# A minibinder on the helical face of a Crp/Fnr regulator

The surface we are looking at is a mostly helical face, with a few strands along one side. It belongs to a Crp/Fnr family transcriptional regulator from Flavobacteriaceae, possibly just one domain of it. Every structure here is a model, and every verdict on binding is computed from that model rather than measured.

Here is the target: MKTNLLTDIYQHQLDENLIKEITEVGIYKTFQKDEIIIDINQTLKYMPLLLSGNIKILREDQDGNELLIYFLEAGETCTMSLTCCIGTTKSKIRAVAESDSALIMIPVAYMYKWFQTNESWRHFILESYQNRFDEMLEAIDNLAFMKMDERLYKYLKNKTVLHESKNIIIKHQEIAEDLHTSRVVVSRLLKQLENENKIKLSRNKIQIL

And here is the starting binder, 77 residues with three helices: NYLEELLDQIESGVYELEENDYVDEEEVEEFYEEYEELAEEADENPDFNEELLSEMFALADAQQDFAVREIFKLLNQ

Predicted starting complex, target first:
Amino acid sequence: MKTNLLTDIYQHQLDENLIKEITEVGIYKTFQKDEIIIDINQTLKYMPLLLSGNIKILREDQDGNELLIYFLEAGETCTMSLTCCIGTTKSKIRAVAESDSALIMIPVAYMYKWFQTNESWRHFILESYQNRFDEMLEAIDNLAFMKMDERLYKYLKNKTVLHESKNIIIKHQEIAEDLHTSRVVVSRLLKQLENENKIKLSRNKIQIL
Amino acid sequence: NYLEELLDQIESGVYELEENDYVDEEEVEEFYEEYEELAEEADENPDFNEELLSEMFALADAQQDFAVREIFKLLNQ
Repeated sequence: MKTNLLTDIYQHQLDENLIKEITEVGIYKTFQKDEIIIDINQTLKYMPLLLSGNIKILREDQDGNELLIYFLEAGETCTMSLTCCIGTTKSKIRAVAESDSALIMIPVAYMYKWFQTNESWRHFILESYQNRFDEMLEAIDNLAFMKMDERLYKYLKNKTVLHESKNIIIKHQEIAEDLHTSRVVVSRLLKQLENENKIKLSRNKIQIL
Repeated sequence: NYLEELLDQIESGVYELEENDYVDEEEVEEFYEEYEELAEEADENPDFNEELLSEMFALADAQQDFAVREIFKLLNQ
């Protein structure tokens, strides 16, 4: 049962002999939604491979504020915990079950062994690192974009104060020039604000709701 | 959504935000180039070098620390 699920998910990434060895040495575990799988500063004895469900990966700033870094799905692994297994033993991250989840917990000694001995494992781990990096870059892009929609909304609200009217007559190109961005970005963000019921768009007019 | 809640707390009032200020594209490109070089070296050496492994993990850790640093920088602006 567990061998079949592991094969179904990982057979295109990991070779057949490795999957067999993972089944032999790994420990099957389940977690309910919101359970902590790995906590920050925890000594790591195992690396999880996700079989089903979703895992939320968090870091903390120096003030203890949590930041969601990414979600993991079946076929993925948390690469930030791997550096703890090789260099230090303390986790930099908190891993929390976003939904009811099933994992194979791999003793860290086998991770080191397989990185030395198995090409499919090396590629899986390295690709996992790059995939997580790409996801974090995408999150950075999304954060920067959302900050622009807040700038746009504040720009519009300031216009309402300046003109003492909730109706702003302005072309999208003028807004783009004032905010140092493109007309295409402004038009998309205005539509987003309308979908959020913060404004209403009509011909050459923006009404602040 | 946790991320949207954090963004609601981002300080407003910045009138000039340049499109490229949040990520240094040259630094990201250097990370990808370095990764490709190490991955090729790992593939060419089937007798695996422990020093190469350490370099690959250090690079991956640096990539993640860079990304987290940039995210926090955006949240604090």

This binder has no reliably modelled position on the target. It is our running best, and each candidate is built on the running best and compared with it.

## The binder's third helix and first loop

Were the binder to take on D61T and D65N, the predicted result would be a loss of binding. Both substitutions remove negative charge from the third helix. Neither design docks convincingly, so no contact explains the loss, and we keep the start.

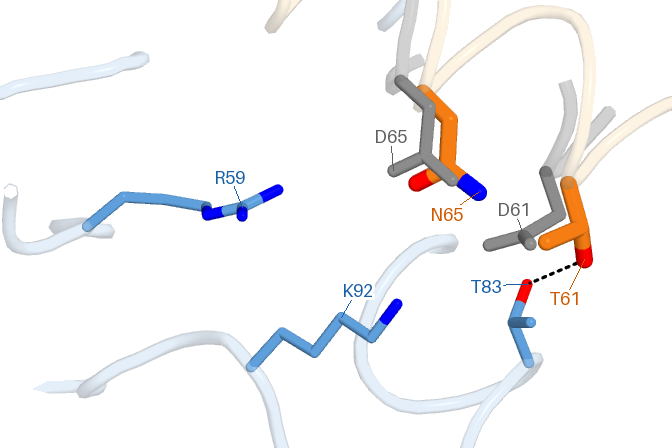
D61T and D65N beside target Arg59, Thr83 and Lys92, with old side chains gray, new ones orange and target residues blue. Throughout, dashed lines are the polar contacts of just the one model drawn; the description keeps to bonds found in a majority of the models.

The mutant with D8S and I10N is classed as neutral for predicted affinity. The first helix gives up a charge and a hydrophobic side chain for small polar groups. Its placement remains uncertain, and neither substitution is kept.

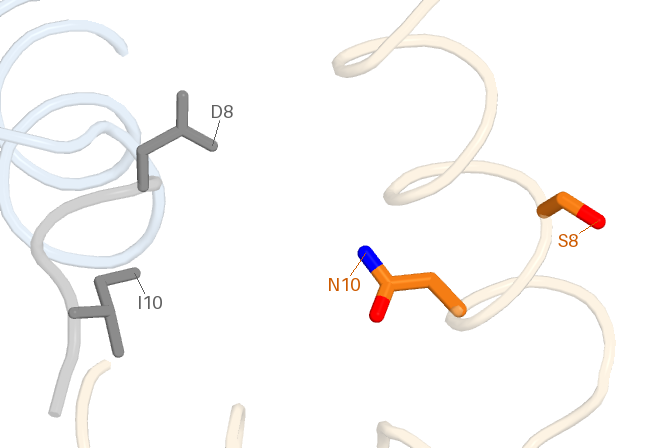
D8S and I10N, with the old binder laid onto the new pose and no target residue near enough to draw.

Predicted affinity for the variant with L53F and L74V goes down. One leucine in the third helix becomes aromatic, and another becomes shorter and branched nearer the backbone. We cannot say which matters, and we drop both.

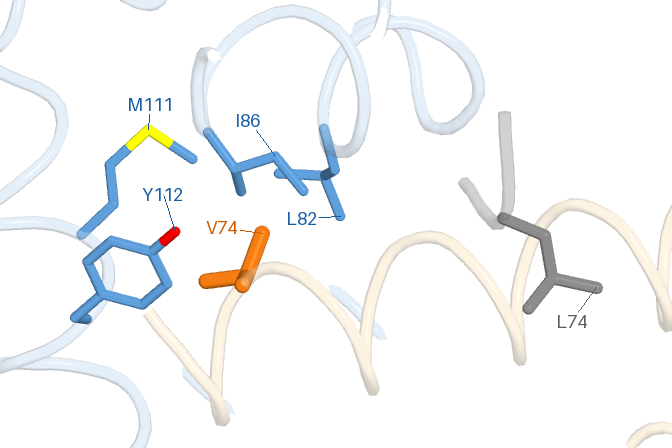
L74V with target Leu82, Ile86, Met111 and Tyr112, the old binder laid onto the new pose.

With Y15E and M56L, we would expect essentially no change in binding. The first loop trades a ring for an acid, while the third helix stays hydrophobic at position 56. There are no trustworthy contacts to compare, and the start stands.

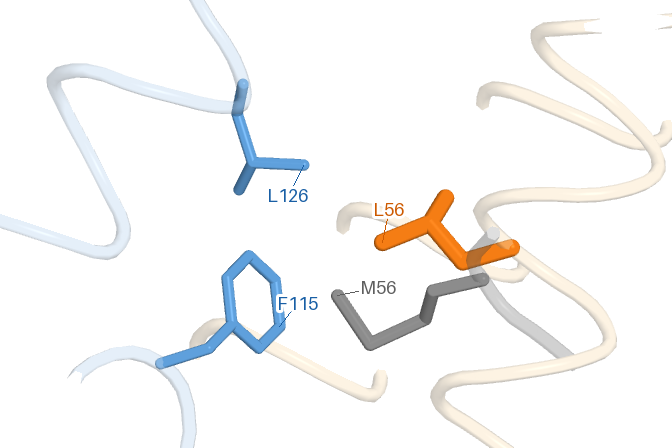
M56L beside target Phe115 and Leu126.

The pair E16D and L74Y is predicted to reduce affinity. It shortens an acid in the first loop and puts a bulky ring in the third helix. Leu74 has now been replaced in two discarded candidates, though never alone.

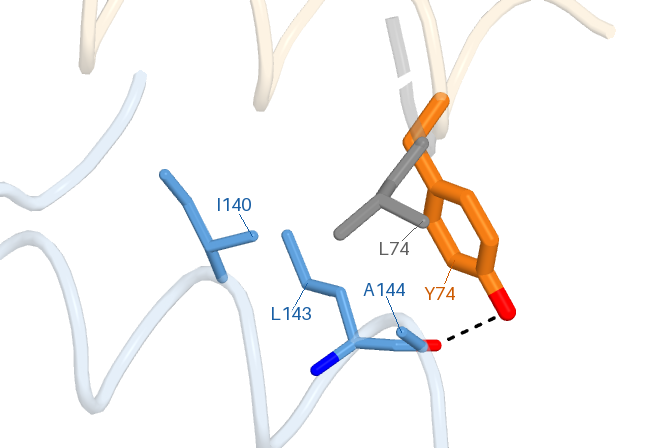
L74Y beside target Ile140, Leu143 and Ala144.

For the L17K variant, modelled affinity falls. This substitution comes alone, so the cost belongs to swapping leucine for lysine in the first loop. The position may want a hydrophobic side chain, though no dependable pose shows why. Leu17 stays.

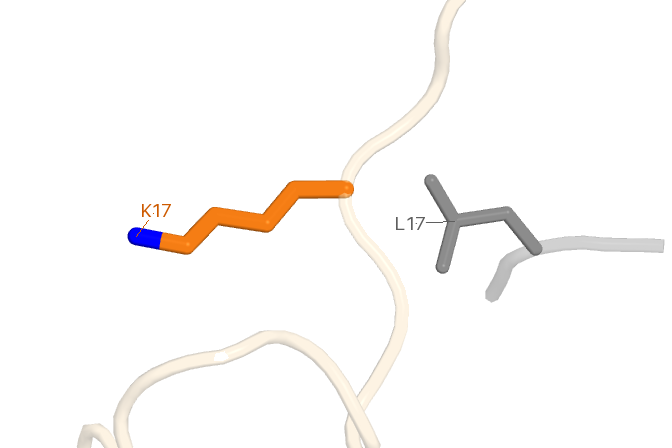
L17K, with the old binder laid onto the new pose and no target residue close enough to show.

Were we to introduce D43E and V68Y, binding would be expected to weaken. An acid in the second helix grows longer, and a compact valine in the third becomes a large aromatic. With the docking unresolved, the cause is unclear, and we discard both.

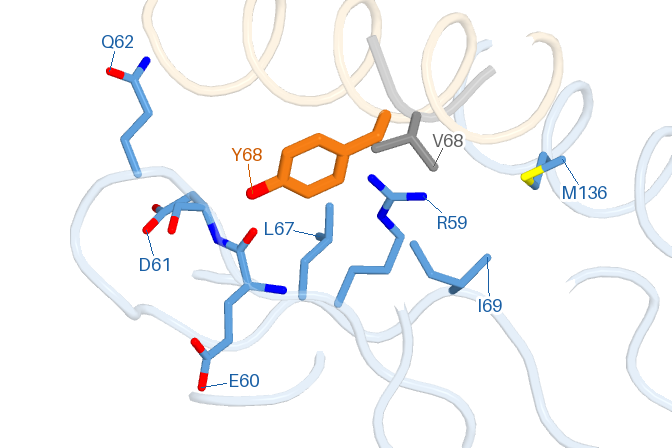
V68Y among target Arg59, Glu60, Asp61, Leu67, Ile69 and Met136.

The mutant combining E16D and Q63L comes out neutral in the prediction. A hydrophobic side chain at position 63, in the third helix, brings no settled pose, and we pass on it. Seeing E16D tolerated here hints that L74Y caused the earlier loss.

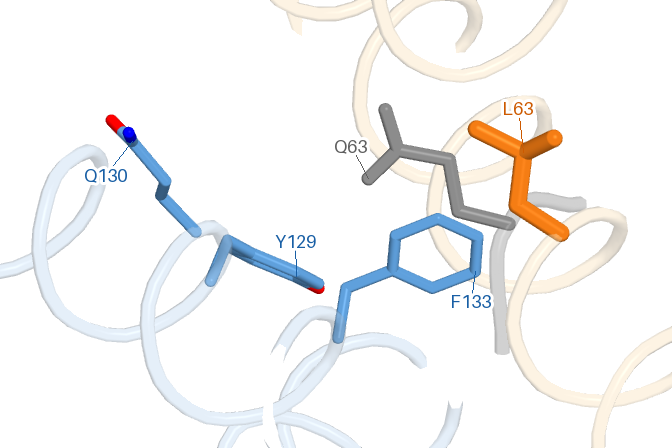
Q63L beside target Tyr129, Gln130 and Phe133.

Computed affinity for Q63D goes down, so Gln63 remains. Since leucine seemed acceptable here, the trouble may be aspartate's charge or shorter reach, rather than the missing amide. We have no reliable contacts to confirm that.

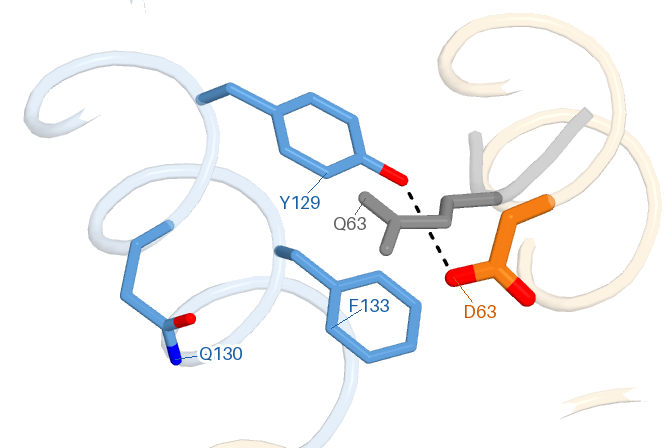
Q63D beside target Tyr129, Gln130 and Phe133.

## The edge of the target's strands

Were the binder to adopt Q64E and N76R, the predicted result would be better binding. We now have a credible pose. Glu64, in the binder's third helix, hydrogen-bonds to target Tyr70 and rests against target Met136, while Arg76, in the binder's tail, makes no lasting contact. A carboxylate is a strong hydrogen-bond acceptor, so Glu64 is the likelier contributor, but it is not tested alone. This pair becomes the running best.

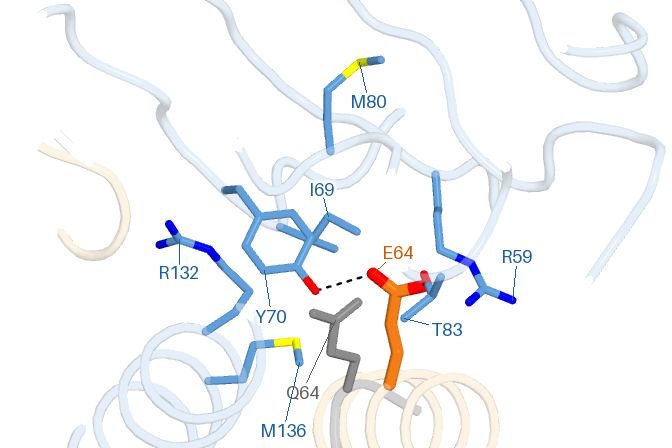
Q64E among target Arg59, Ile69, Tyr70, Met80 and Met136.

The mutant with Y2R and A42R is classed as sharply reducing predicted affinity. In the running best, Tyr2 of the first helix lies against target Leu68, Ile69 and Ala139, and Ala42 of the second just grazes target Arg122. With the arginines, the pose becomes unreliable. Losing a ring from a hydrophobic patch could do that, as could placing one positive charge near another. We keep neither.

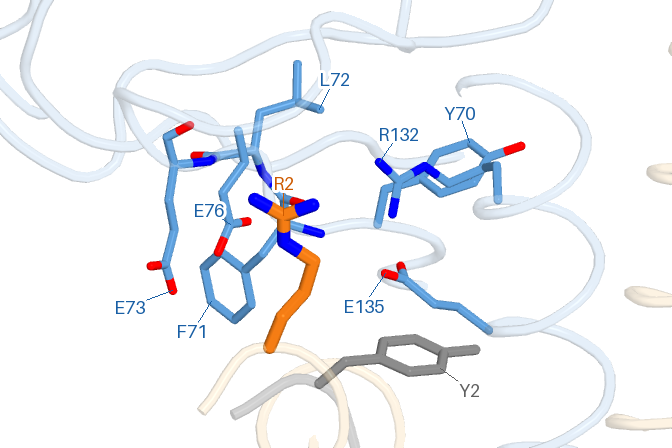
Y2R near target Tyr70, Phe71, Arg132 and Glu135, the variant laid onto the earlier design's pose.

## The binder's second helix and the loop after it

Predicted affinity for the F48V variant goes up. Phe48, in the binder's second loop, lies against target Phe115 and Arg122. Valine keeps the Arg122 contact and gives up Phe115, while its backbone now hydrogen-bonds with target Gln116. The smaller side chain may let the loop approach more closely.

Elsewhere, binder Ile71 gains a contact with target Met136, binder Leu6 leaves target Leu143, and binder Gln9 loses its hydrogen bond to the backbone of target Glu66. F48V joins the running best.

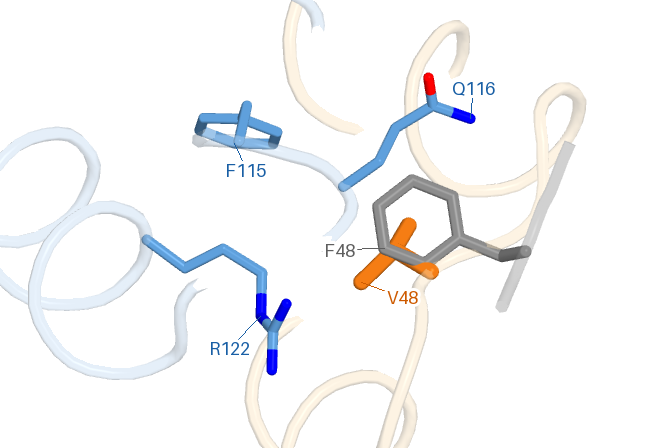
F48V beside target Phe115, Gln116 and Arg122.

Were the binder to take on Y32F, we would expect a large loss of binding. Tyr32, in its second helix, nestles against target Phe133 and Leu137 and hydrogen-bonds to target Asp134. Phenylalanine lacks only the hydroxyl, yet the model can no longer place the binder with confidence. That suggests the hydrogen bond helps hold the helix in register, so Tyr32 stays.

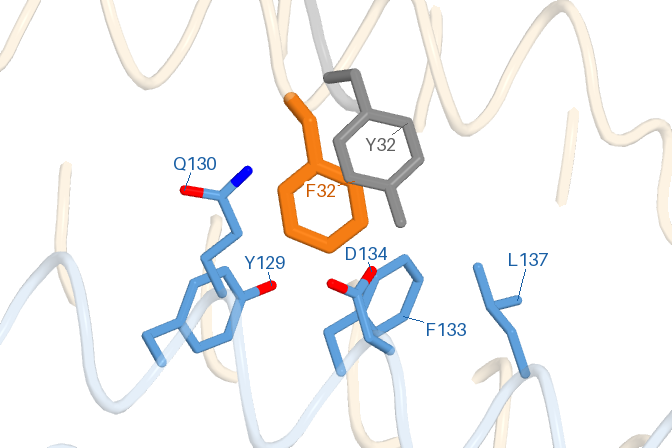
Y32F beside target Phe133, Asp134 and Leu137.

The mutant with D47I and L53M is predicted to enhance affinity. In the binder's second loop, Asp47 only brushes target Gln116 and Thr117, whereas isoleucine settles against Thr117. In its third helix, Met53 keeps leucine's contacts with target Tyr112, Phe115 and Gln116, and also reaches target Ile86, as a longer, flexible side chain can.

Binder Leu3 and Phe57 pick up target Leu143 and Tyr112, respectively, although binder Tyr2 loses a hydrogen bond to the backbone of target Ile69. Added nonpolar contact plausibly explains the gain, and both substitutions go into the running best.

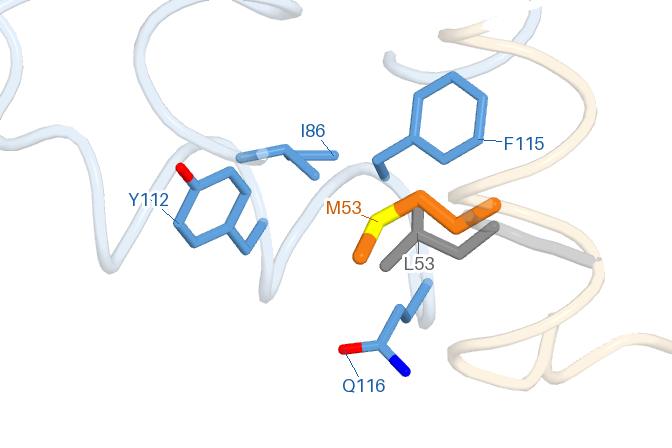
L53M beside target Ile86, Tyr112, Phe115 and Gln116.

## The binder's helices and tail

Modelled affinity for the variant with E5Y and E36R rises. Position 5, in the first helix, touches target Leu68 and Phe71 both before and after, but an aromatic ring probably suits those neighbours better than an acid. Position 36, in the second helix, has no persistent target contact either way.

Meanwhile, binder Phe57 meets target Cys85, binder Glu64 hydrogen-bonds to target Thr79, and binder Gln77 bonds to the backbone of target Glu66. We cannot divide the credit, and the pair is carried into the running best.

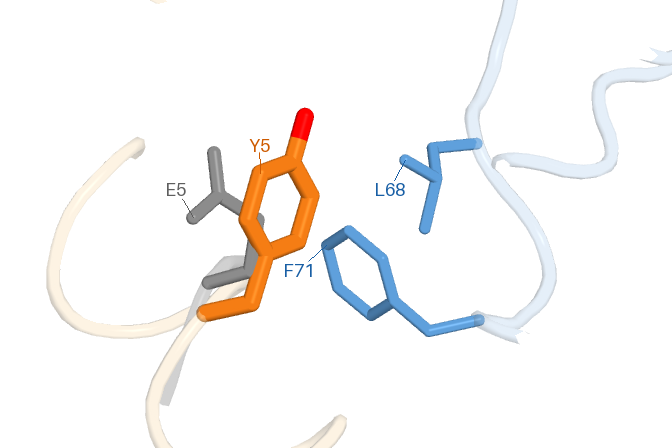
E5Y beside target Leu68 and Phe71.

Were we to add D43K and D61E, binding would be predicted to drop steeply. Binder Asp43 hydrogen-bonds to target His123 but sits close to the like-charged target Glu119, so lysine might look attractive. Binder Asp61 only skims target Thr83 and Lys92. The variant has no dependable pose, perhaps because the histidine bond is lost or the longer acid fits poorly. Both aspartates stay.

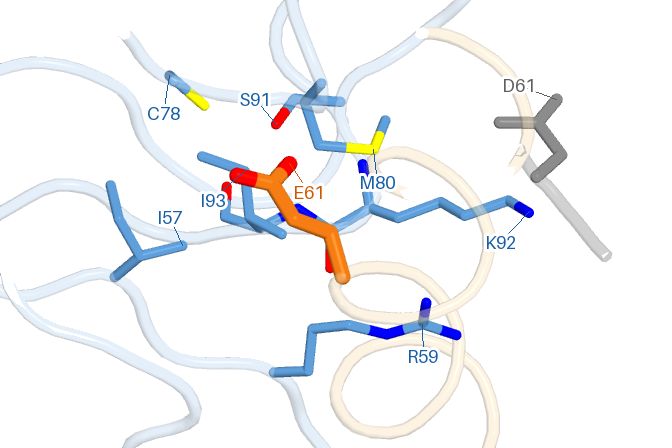
D61E near target Arg59, Met80 and Lys92, the variant laid onto the earlier design's pose.

The mutant with A42S and L74F is classed as much weaker in predicted affinity. Binder Ala42 has only a glancing contact with target Arg122, while binder Leu74 fits against target Ile140 and Ala144. The variant's docking is uncertain, and we discard it. Valine, tyrosine and phenylalanine at position 74 have each accompanied a loss, which suggests that leucine's shape matters, though each came with another substitution.

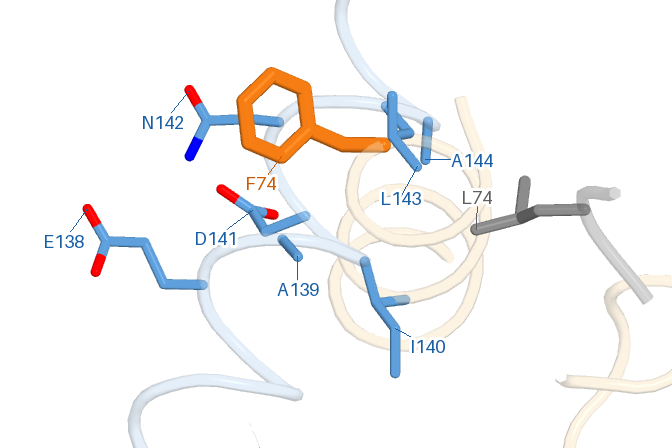
L74F near target Ile140, Leu143 and Ala144, the variant laid onto the earlier design's pose.

Predicted affinity for the variant with E25R and L75K falls sharply. Position 25, in the second helix, stays out of steady contact. In the tail, Lys75 presses against target Leu67 and Leu143, which leucine hardly reaches, and the binder shifts.

New hydrogen bonds link binder Asn45's backbone to target Arg122 and binder Asp61 to target Thr83, and binder Glu64 touches target Met136. But binder Tyr2 loses its packing against target Leu68 and Ile69, and its bond to the Leu68 backbone. That loss, or a charge beside leucines, may outweigh the gains. We keep neither substitution.

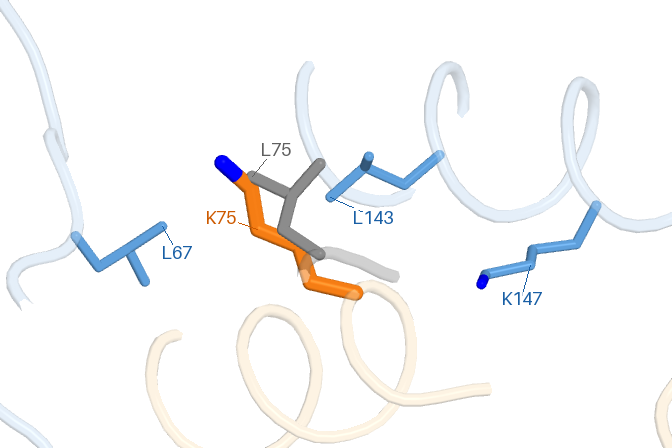
L75K beside target Leu67, Leu143 and Lys147.

## The whole interface

The best design overall carries E5Y, E36R, D47I, F48V, L53M, Q64E and N76R. It is predicted to bind far better than the start, with a confidently modelled interface.

Its sequence is: NYLEYLLDQIESGVYELEENDYVDEEEVEEFYEEYRELAEEADENPIVNEELMSEMFALADAQEDFAVREIFKLLRQ

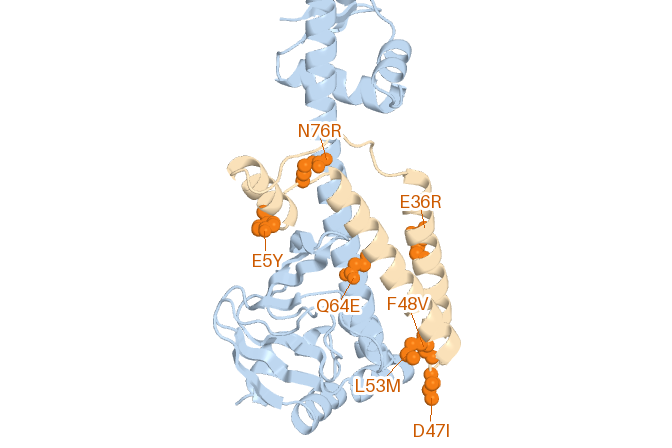
The final complex, with the target pale blue, the binder pale orange and side chains that differ from the start as orange spheres.

So what does this target want? The predictions favor a broad hydrophobic footprint. Binder Tyr2 and Tyr5 lay aromatic rings on the strand around target Leu68, and binder Leu3, Leu6 and Leu17 cover target Leu143. Binder Met53, Met56 and Phe57 gather around target Phe115, binder Phe31 and Phe66 meet target Phe133, and binder Ile71 and Leu74 cover target Ile140. Many of these roles rest on modelled contacts alone.

The predictions also favor well-placed polar groups. The clearest is the hydroxyl of binder Tyr32, bonded to target Asp134. Binder Glu64 and Asp65 form salt bridges with target Arg59, and Asp65 also pairs with target Lys92. Binder Gln63 bonds to target Gln130, and binder Asp43 to target His123. At binder position 48, valine is preferred to phenylalanine, with its backbone bonding to target Gln116.

On the binder, the predictions argue against removing the Tyr32 hydroxyl, and against lysine at 17 or aspartate at 63. With less certainty, because those substitutions come in pairs, they discourage replacing Tyr2, Ala42, Asp43, Asp61 or Leu74, or putting lysine at 75.